Researcher: The site on zebrafish leucine-rich repeat-containing protein 57 has a conspicuous phenylalanine, one residue from the chain's end.

The target is: MGNSALKAHLETSQKTGVFQLTGKGLTEFPEDLQKLTANLRTVDLSNNKIEELPAFIGSFQHLKSFTISCNKLTSLPNDIGKLKKLETLILNGNQLKQLPSSIGQLKSLRTLSLSGNQFKEFPSGLGTLRQLDVLDLSKNQIRVVPAEVAELQAIEINLNQNQISSVTQEVSRTPRLKVLRLEENCLELSSIPLSILTDSQVSLLSVEGNLFEVKKMRDLEGYDKYMERFTATKKKFA

The starting minibinder is: MSKEFEKVFKKVEKYFKKDGLPLNEDKFKKIVYELYKEYKDSVSGSKAALVSFLARQAMVEVFRE

Backbone model:
């Protein structure tokens, strides 16, 4: 992108608070955005070739939404945790294997989307995200839903298309969890913690594409209790 | 409501059909419309990405007290 075209785009973004530059083959985070840290509320850099974020990412004082999907990120800088107003972080289709310890500092975060990355373990440190509603970890390589999941505040956790073969009984204690998506994993029927059915708030449990016929769920202890919650949920949407 | 919103709403509605959730169209459309106004310019330029985002946020709004 030439300097005059970028300059005009930056001037427009200064007025709107929105910088959107997608599908342009960018290999580096635009350094000139550093001039707009007080202005920008929304940044979308999706479908580029960016490999890393600069430390000044933490200086976007008013950033509410950051989308950088389908890039080449392998890590996030600890400075990401300085984004105190960030509500939406969408990082789908990168090469992330873990999150920085500062991720738990994103106190306004409502949506964290990490679909199509390279996570082999469920990421730690998300329990401090008191506003988190939606966690999307679909299309990773996660093998276990660990006990730490009970610390999460998420209403929806999407783990579709992983390699999960083990789910902690502690998932039933996740305080606000209503929707748990485990489609296309490696679960056997015995891998389903009965406490999800008998003693949890989960009202939508999706498990198609695992190592058992879904209709066999009807034979599990607590299935009727689960169906009561699903039926009550239908009424909320009706 | 615009023709563009109506197209987006129909796609959002399909997400909920997959989950077996019956929808009160008037109630649900109102929720989705408020989210659409807030986010239509701030989520990826892809229509599919916007639809997916709106569906997830609308579900969250229904579950809020």
């Amino acid at each position: 992108m030439g300097n005059s075209a970028l300059k005009a785009h930056l001037e427009t973004s200064q007025k709107t608070g929105v910088f959107q530059l997608t599908g342009k083959g960018l290999t580096e985070f635009p350094e000139d955005l550093q001039k707009l840290t007080a202005n920008l509320r929304t940044v979308d850099l999706s479908n580029n070739k960016i490999e890393e974020l600069p430390a000044f990412i933490g200086s976007f004082q008013h950033l509410k939404s950051f989308t950088i999907s389908c890039n080449k990120l392998t890590s996030l800088p600890n400075d990401i945790g300085k984004l105190k107003k960030l509500e939406t972080l969408i990082l789908n289709g990168n090469q992330l294997k873990q999150l920085p310890s500062s991720i738990g500092q994103l106190k306004s975060l409502r949506t964290l989307s990490l679909s199509g990355n390279q996570f082999k373990e469920f990421p730690s440190g998300l329990g401090t995200l008191r506003q988190l509603d939606v966690l999307d970890l679909s299309k990773n390589q996660i093998r276990v839903v660990p006990a730490e999941v009970a610390e999460l505040q998420a209403i929806e956790i999407n783990l579709n298309q992983n390699q999960i073969s083990s789910v902690t009984q502690e998932v039933s204690r996740t305080p606000r969890l209503k929707v748990l998506r485990l489609e296309e994993n490696c679960l056997e029927l015995s891998s389903i913690p009965l406490s999800i059915l008998t003693d949890s708030q989960v009202s939508l449990l999706s498990v198609e594409g695992n190592l058992f016929e879904v209709k066999k769920m009807r034979d599990l202890e607590g299935y009727d209790k689960y169906m009561e919650r699903f039926t009550a949920t239908k009424k909320k949407f009706a | 409501m615009s023709k563009e919103f109506e197209k987006v709403f129909k796609k959002v509605e399909k997400y909920f059909k997959k989950d077996g959730l019956p929808l009160n169209e008037d109630k649900f459309k109102k929720i989705v419309y408020e989210l659409y106004k807030e986010y239509k310019d701030s989520v990826s330029g892809s229509k599919a990405a916007l639809v997916s985002f709106l569906a997830r946020q609308a579900m969250v709004e229904v579950f809020r007290e």

Modeller: That is target F237, initially surrounded by binder F16, L21, L23, V62 and F63. Every structure and outcome here is computed, and none is measured.

Researcher: Take D19->K + E38->D. Binder D19 forms a salt bridge with target R181 and rests against L204, while E38 has no steady partner.

Modeller: This design ranks far lower, with no reliable pose. Lysine facing R181 probably turns attraction into repulsion, though the two changes aren't separated.

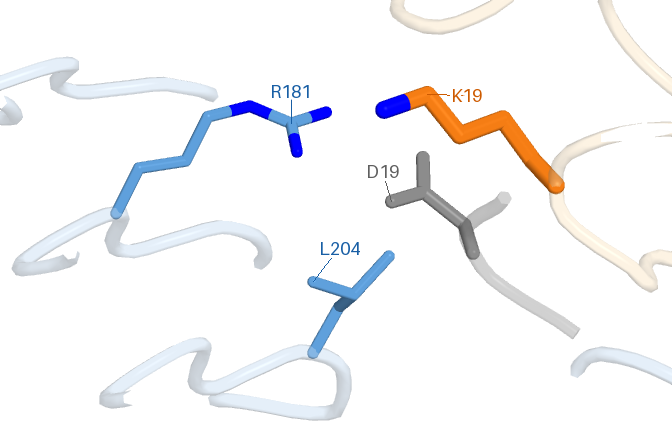
D19->K near target R181 and L204, with the old side chain gray, the new orange and target residues blue. In every panel, a dashed line is a polar contact in that particular model; the description keeps to bonds found in a majority of the models.

Researcher: What about F16->K + Y39->E? F16 lies against target F237, and Y39 grazes target E87 and R110.

Modeller: They are expected to hurt. Neither replacement holds a contact, and binder L23 leaves F237, suggesting a loosened hydrophobic cluster.

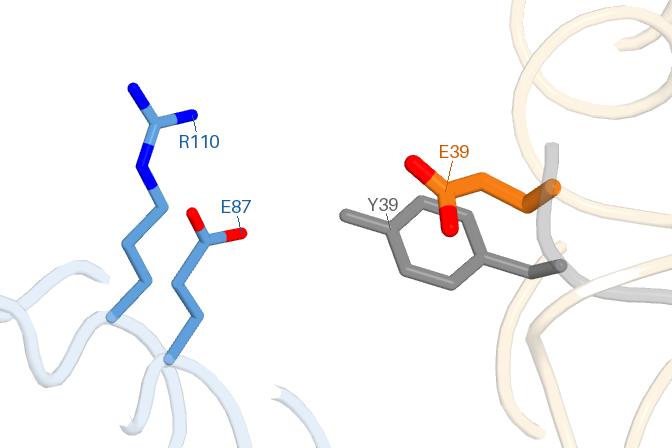
Y39->E beside target E87 and R110.

Researcher: And N24->M + S42->Q? N24 shares a backbone hydrogen bond with target F237 and touches A238. S42 meets target T42 and S65.

Modeller: The pair is predicted to impair binding. Q42 bonds to target S65 and T67, but M24 loses the backbone bond, and hydrophobic contacts disappear elsewhere. Those losses may outweigh the gains.

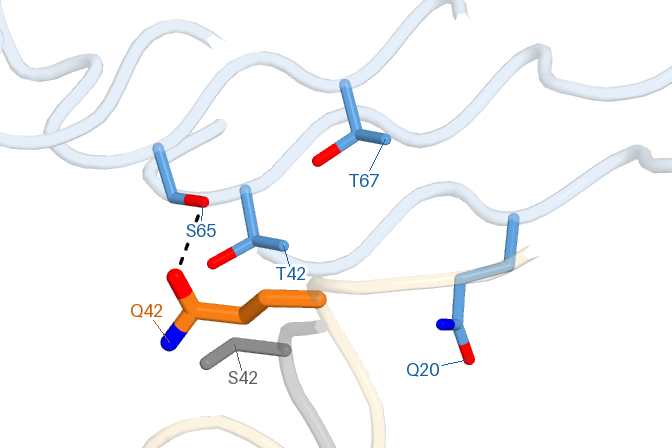
S42->Q among target Q20, T42, S65 and T67.

Researcher: Consider D19->E + N24->Y, at the positions facing target R181 and F237.

Modeller: That is predicted to be neutral. E19 keeps the salt bridge and Y24 the backbone bond, which plausibly explains the tolerance.

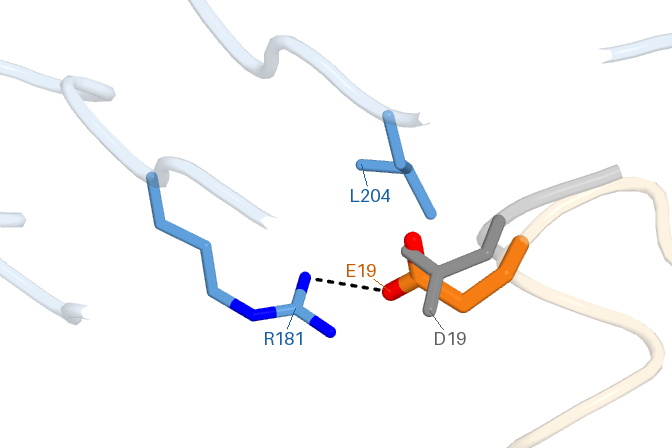
D19->E with target R181 and L204.

Researcher: How about N24->F + M59->I? N24 holds the target's tail, and M59 leans on target V179.

Modeller: It ranks lower. The pose shifts, F24 finds no lasting contact, and I59 only brushes target E156 and V179. Branched isoleucine may fit poorly, but either change could be responsible.

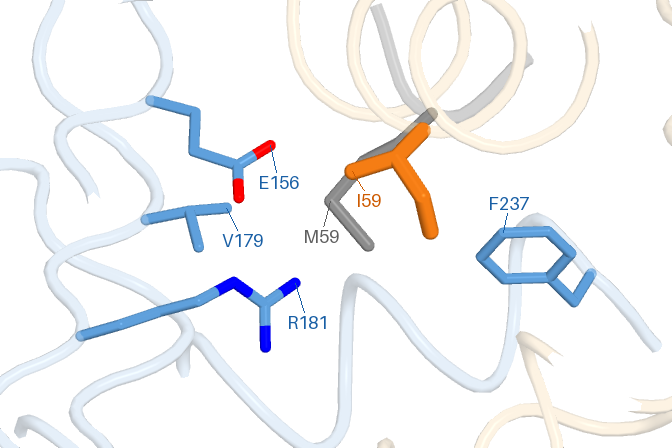
M59->I near target E156, V179, R181 and F237.

Researcher: Next is L23->M + N24->Y + F53->H. Both loop residues contact target F237, while F53 skims target T88, I90 and T111.

Modeller: The ranking hardly moves, so the baseline stays. M23 loses contact and H53 only grazes T88, but Y24 lies against target F237 and A238, perhaps compensating.

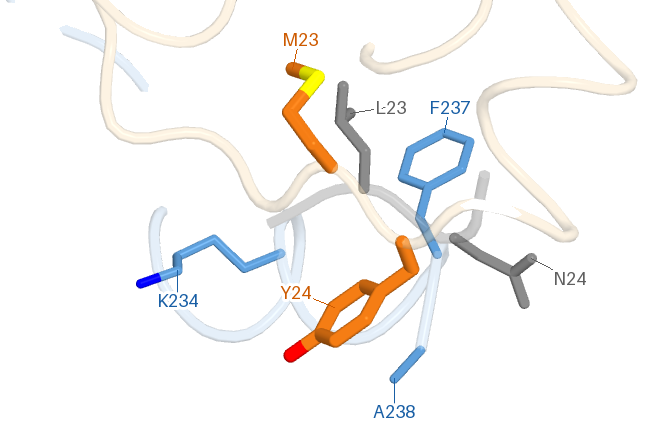
N24->Y + L23->M beside target K234, F237 and A238.

Researcher: What of F63->Y + R64->Q? F63 sits among target I155, K178, V179, T233 and F237. R64 pairs with target D133, near the positive R110 and R176.

Modeller: They are predicted to be deleterious. Y63 trades I155 and F237 for target S203 and L204, while Q64 touches I155 and loses the salt bridge. Either the added hydroxyl or the missing charge could explain it.

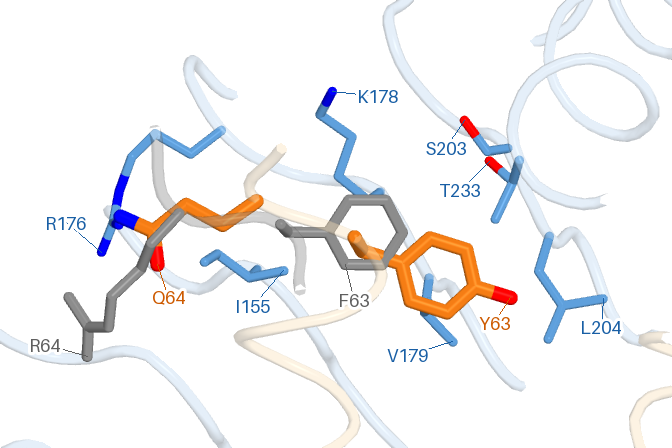
F63->Y + R64->Q among target I155, K178, S203 and L204.

Researcher: And S52->Y + F63->L? Both lie in the binder's third helix, S52 without a steady partner and F63 in that largely hydrophobic patch.

Modeller: This ranks far higher and becomes the baseline. Y52 hydrogen-bonds to target N158. L63 retains target I155 and F237, and its backbone bonds to K178. Tyrosine's reach and leucine's smaller bulk may both contribute.

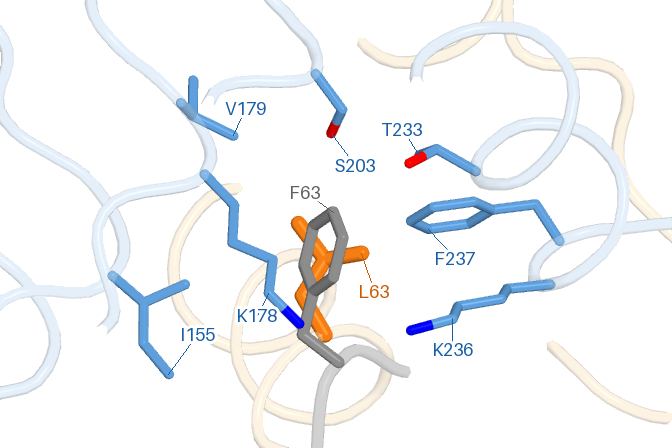
F63->L among target I155, K178, V179 and F237.

Researcher: From there, take L63->Y + E65->W. L63 has those contacts, and the terminal E65 only brushes target K178 and K236.

Modeller: That is expected to hurt badly. Y63 again leaves target I155 and F237 for S203 and L204, and W65 merely grazes K236. The repetition suggests tyrosine fits poorly, although it is never changed alone.

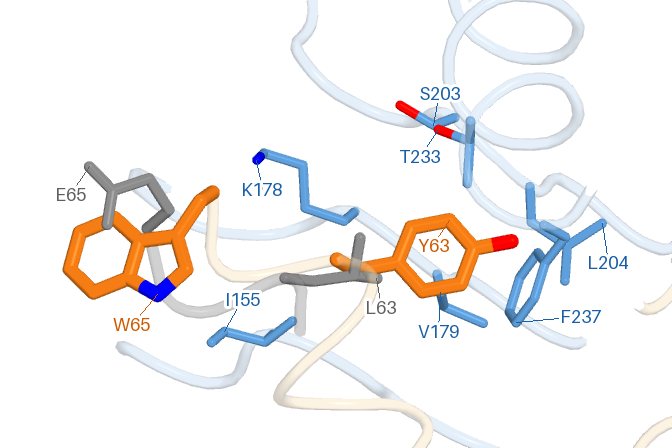
L63->Y + E65->W near target I155, K178, S203, L204 and F237.

Researcher: How does V51->A + R56->Q fare? V51 has no stable target contact. R56 now pairs with target E156, close to R181.

Modeller: It is predicted to improve binding, and both changes carry forward. Q56 touches target V134 and hydrogen-bonds to D136, while A51 stays out of contact. A neutral amide may relieve repulsion from R181.

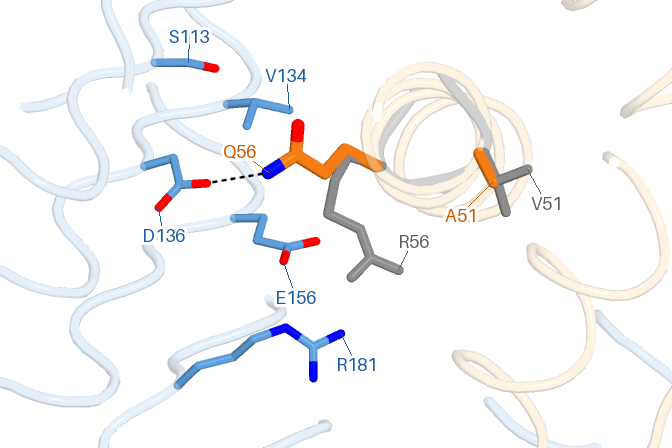
R56->Q + V51->A with target V134, D136, E156 and R181.

Researcher: Then V43->T + Q57->Y? V43 rests on target I90, and Q57 hydrogen-bonds to target T111.

Modeller: The design ranks lower. Y57 bonds to both target T88 and T111, but T43 gives up I90 and binder F53 leaves T111. Lost packing may cost more than the extra bond returns.

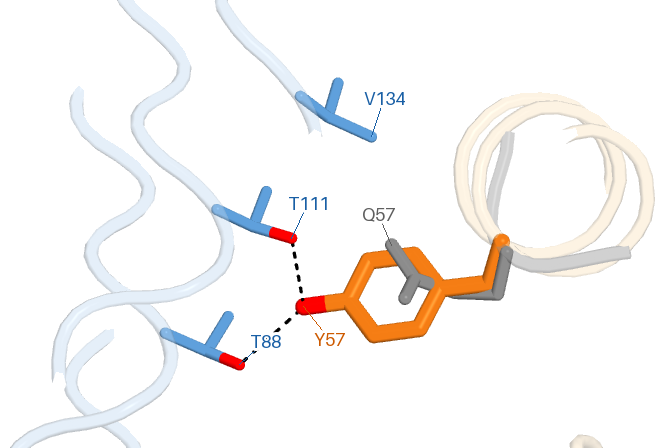
Q57->Y beside target T88, T111 and V134.

Researcher: Consider D19->I + R64->K. The old residues form salt bridges with target R181 and D133, respectively.

Modeller: These are predicted to impair binding. K64 keeps its bridge, whereas I19 offers only packing against target L204 and F230. The missing acid is the likelier cause.

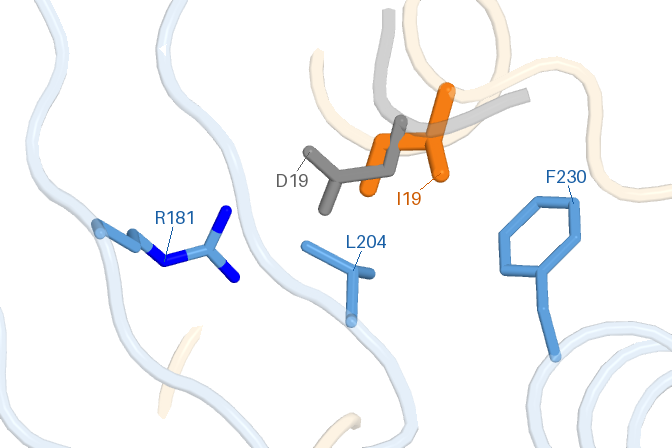
D19->I near target R181, L204 and F230.

Researcher: What about K7->E + Y15->L + S42->V? The first two have no steady target partners, and the S42 backbone bonds to target T67.

Modeller: Together they are expected to help, and they join the baseline. V42 keeps that bond and adds packing against target S65, a plausible reason. E7 and L15 remain off the interface but could act through the fold.

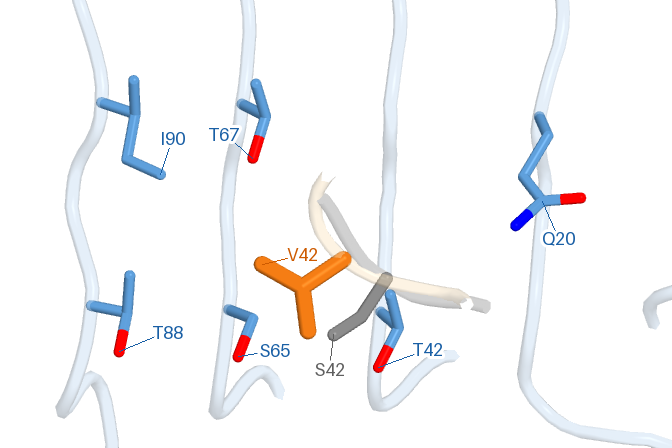
S42->V among target T42, S65, T67 and T88.

Researcher: And L21->Y + L23->I + Q57->T? Both leucines touch target F237, L21 also meets target K234, and Q57 bonds to target T111.

Modeller: The set is predicted to be neutral and isn't kept. Y21 additionally reaches target L204 and F230, I23 retains F237, and T57 loses the bond. Gains and losses may cancel.

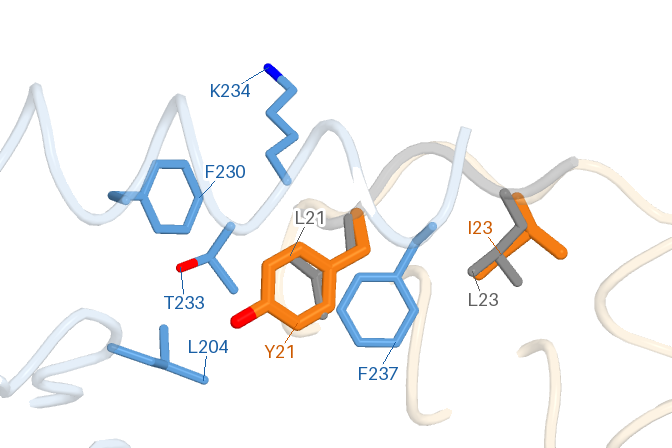
L21->Y + L23->I with target L204, F230, K234 and F237.

Researcher: Take P22->L + K27->E. P22 touches target K234 and shares a backbone bond with A238. K27 bonds to the backbone of target K236.

Modeller: It ranks about level, leaving the baseline unchanged. Both replacements only skim the target's tail, and the contacts don't explain why that costs so little.

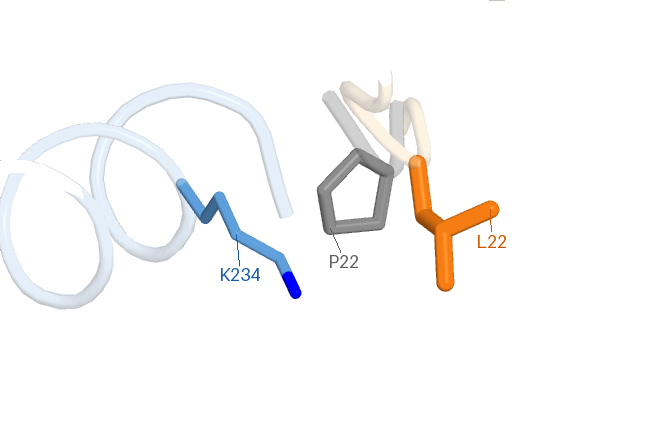
P22->L beside target K234.

Researcher: Which design is best overall?

Modeller: The one carrying K7->E + Y15->L + S42->V + V51->A + S52->Y + R56->Q + F63->L. It ranks far higher than the start, with a confidently predicted interface.

Its sequence is: MSKEFEEVFKKVEKLFKKDGLPLNEDKFKKIVYELYKEYKDVVSGSKAALAYFLAQQAMVEVLRE

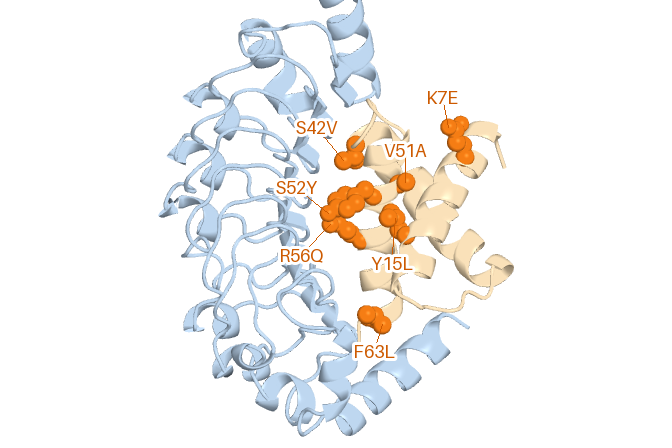
The final complex, with the target pale blue, the binder pale orange and changed side chains as orange spheres.

Researcher: What does this target want from a binder?

Modeller: The predictions favor a hydrophobic cradle for target F237, built from binder F16, L21, L23, F28, M59 and V62. They also favor an acid at binder 19 facing target R181, and a positive side chain at 64 facing target D133.

Along the target's strands, they prefer uncharged hydrogen-bonding groups: binder Y52, Q56 and Q57 together engage target D136, N158 and T111. Modest nonpolar side chains suit binder 42 and 63, as valine and leucine.

They argue against removing the acid at binder 19, putting lysine at 16 or tyrosine at 63, and trading packing for extra hydrogen bonds. Because the changes come in groups, each single-position preference remains an inference.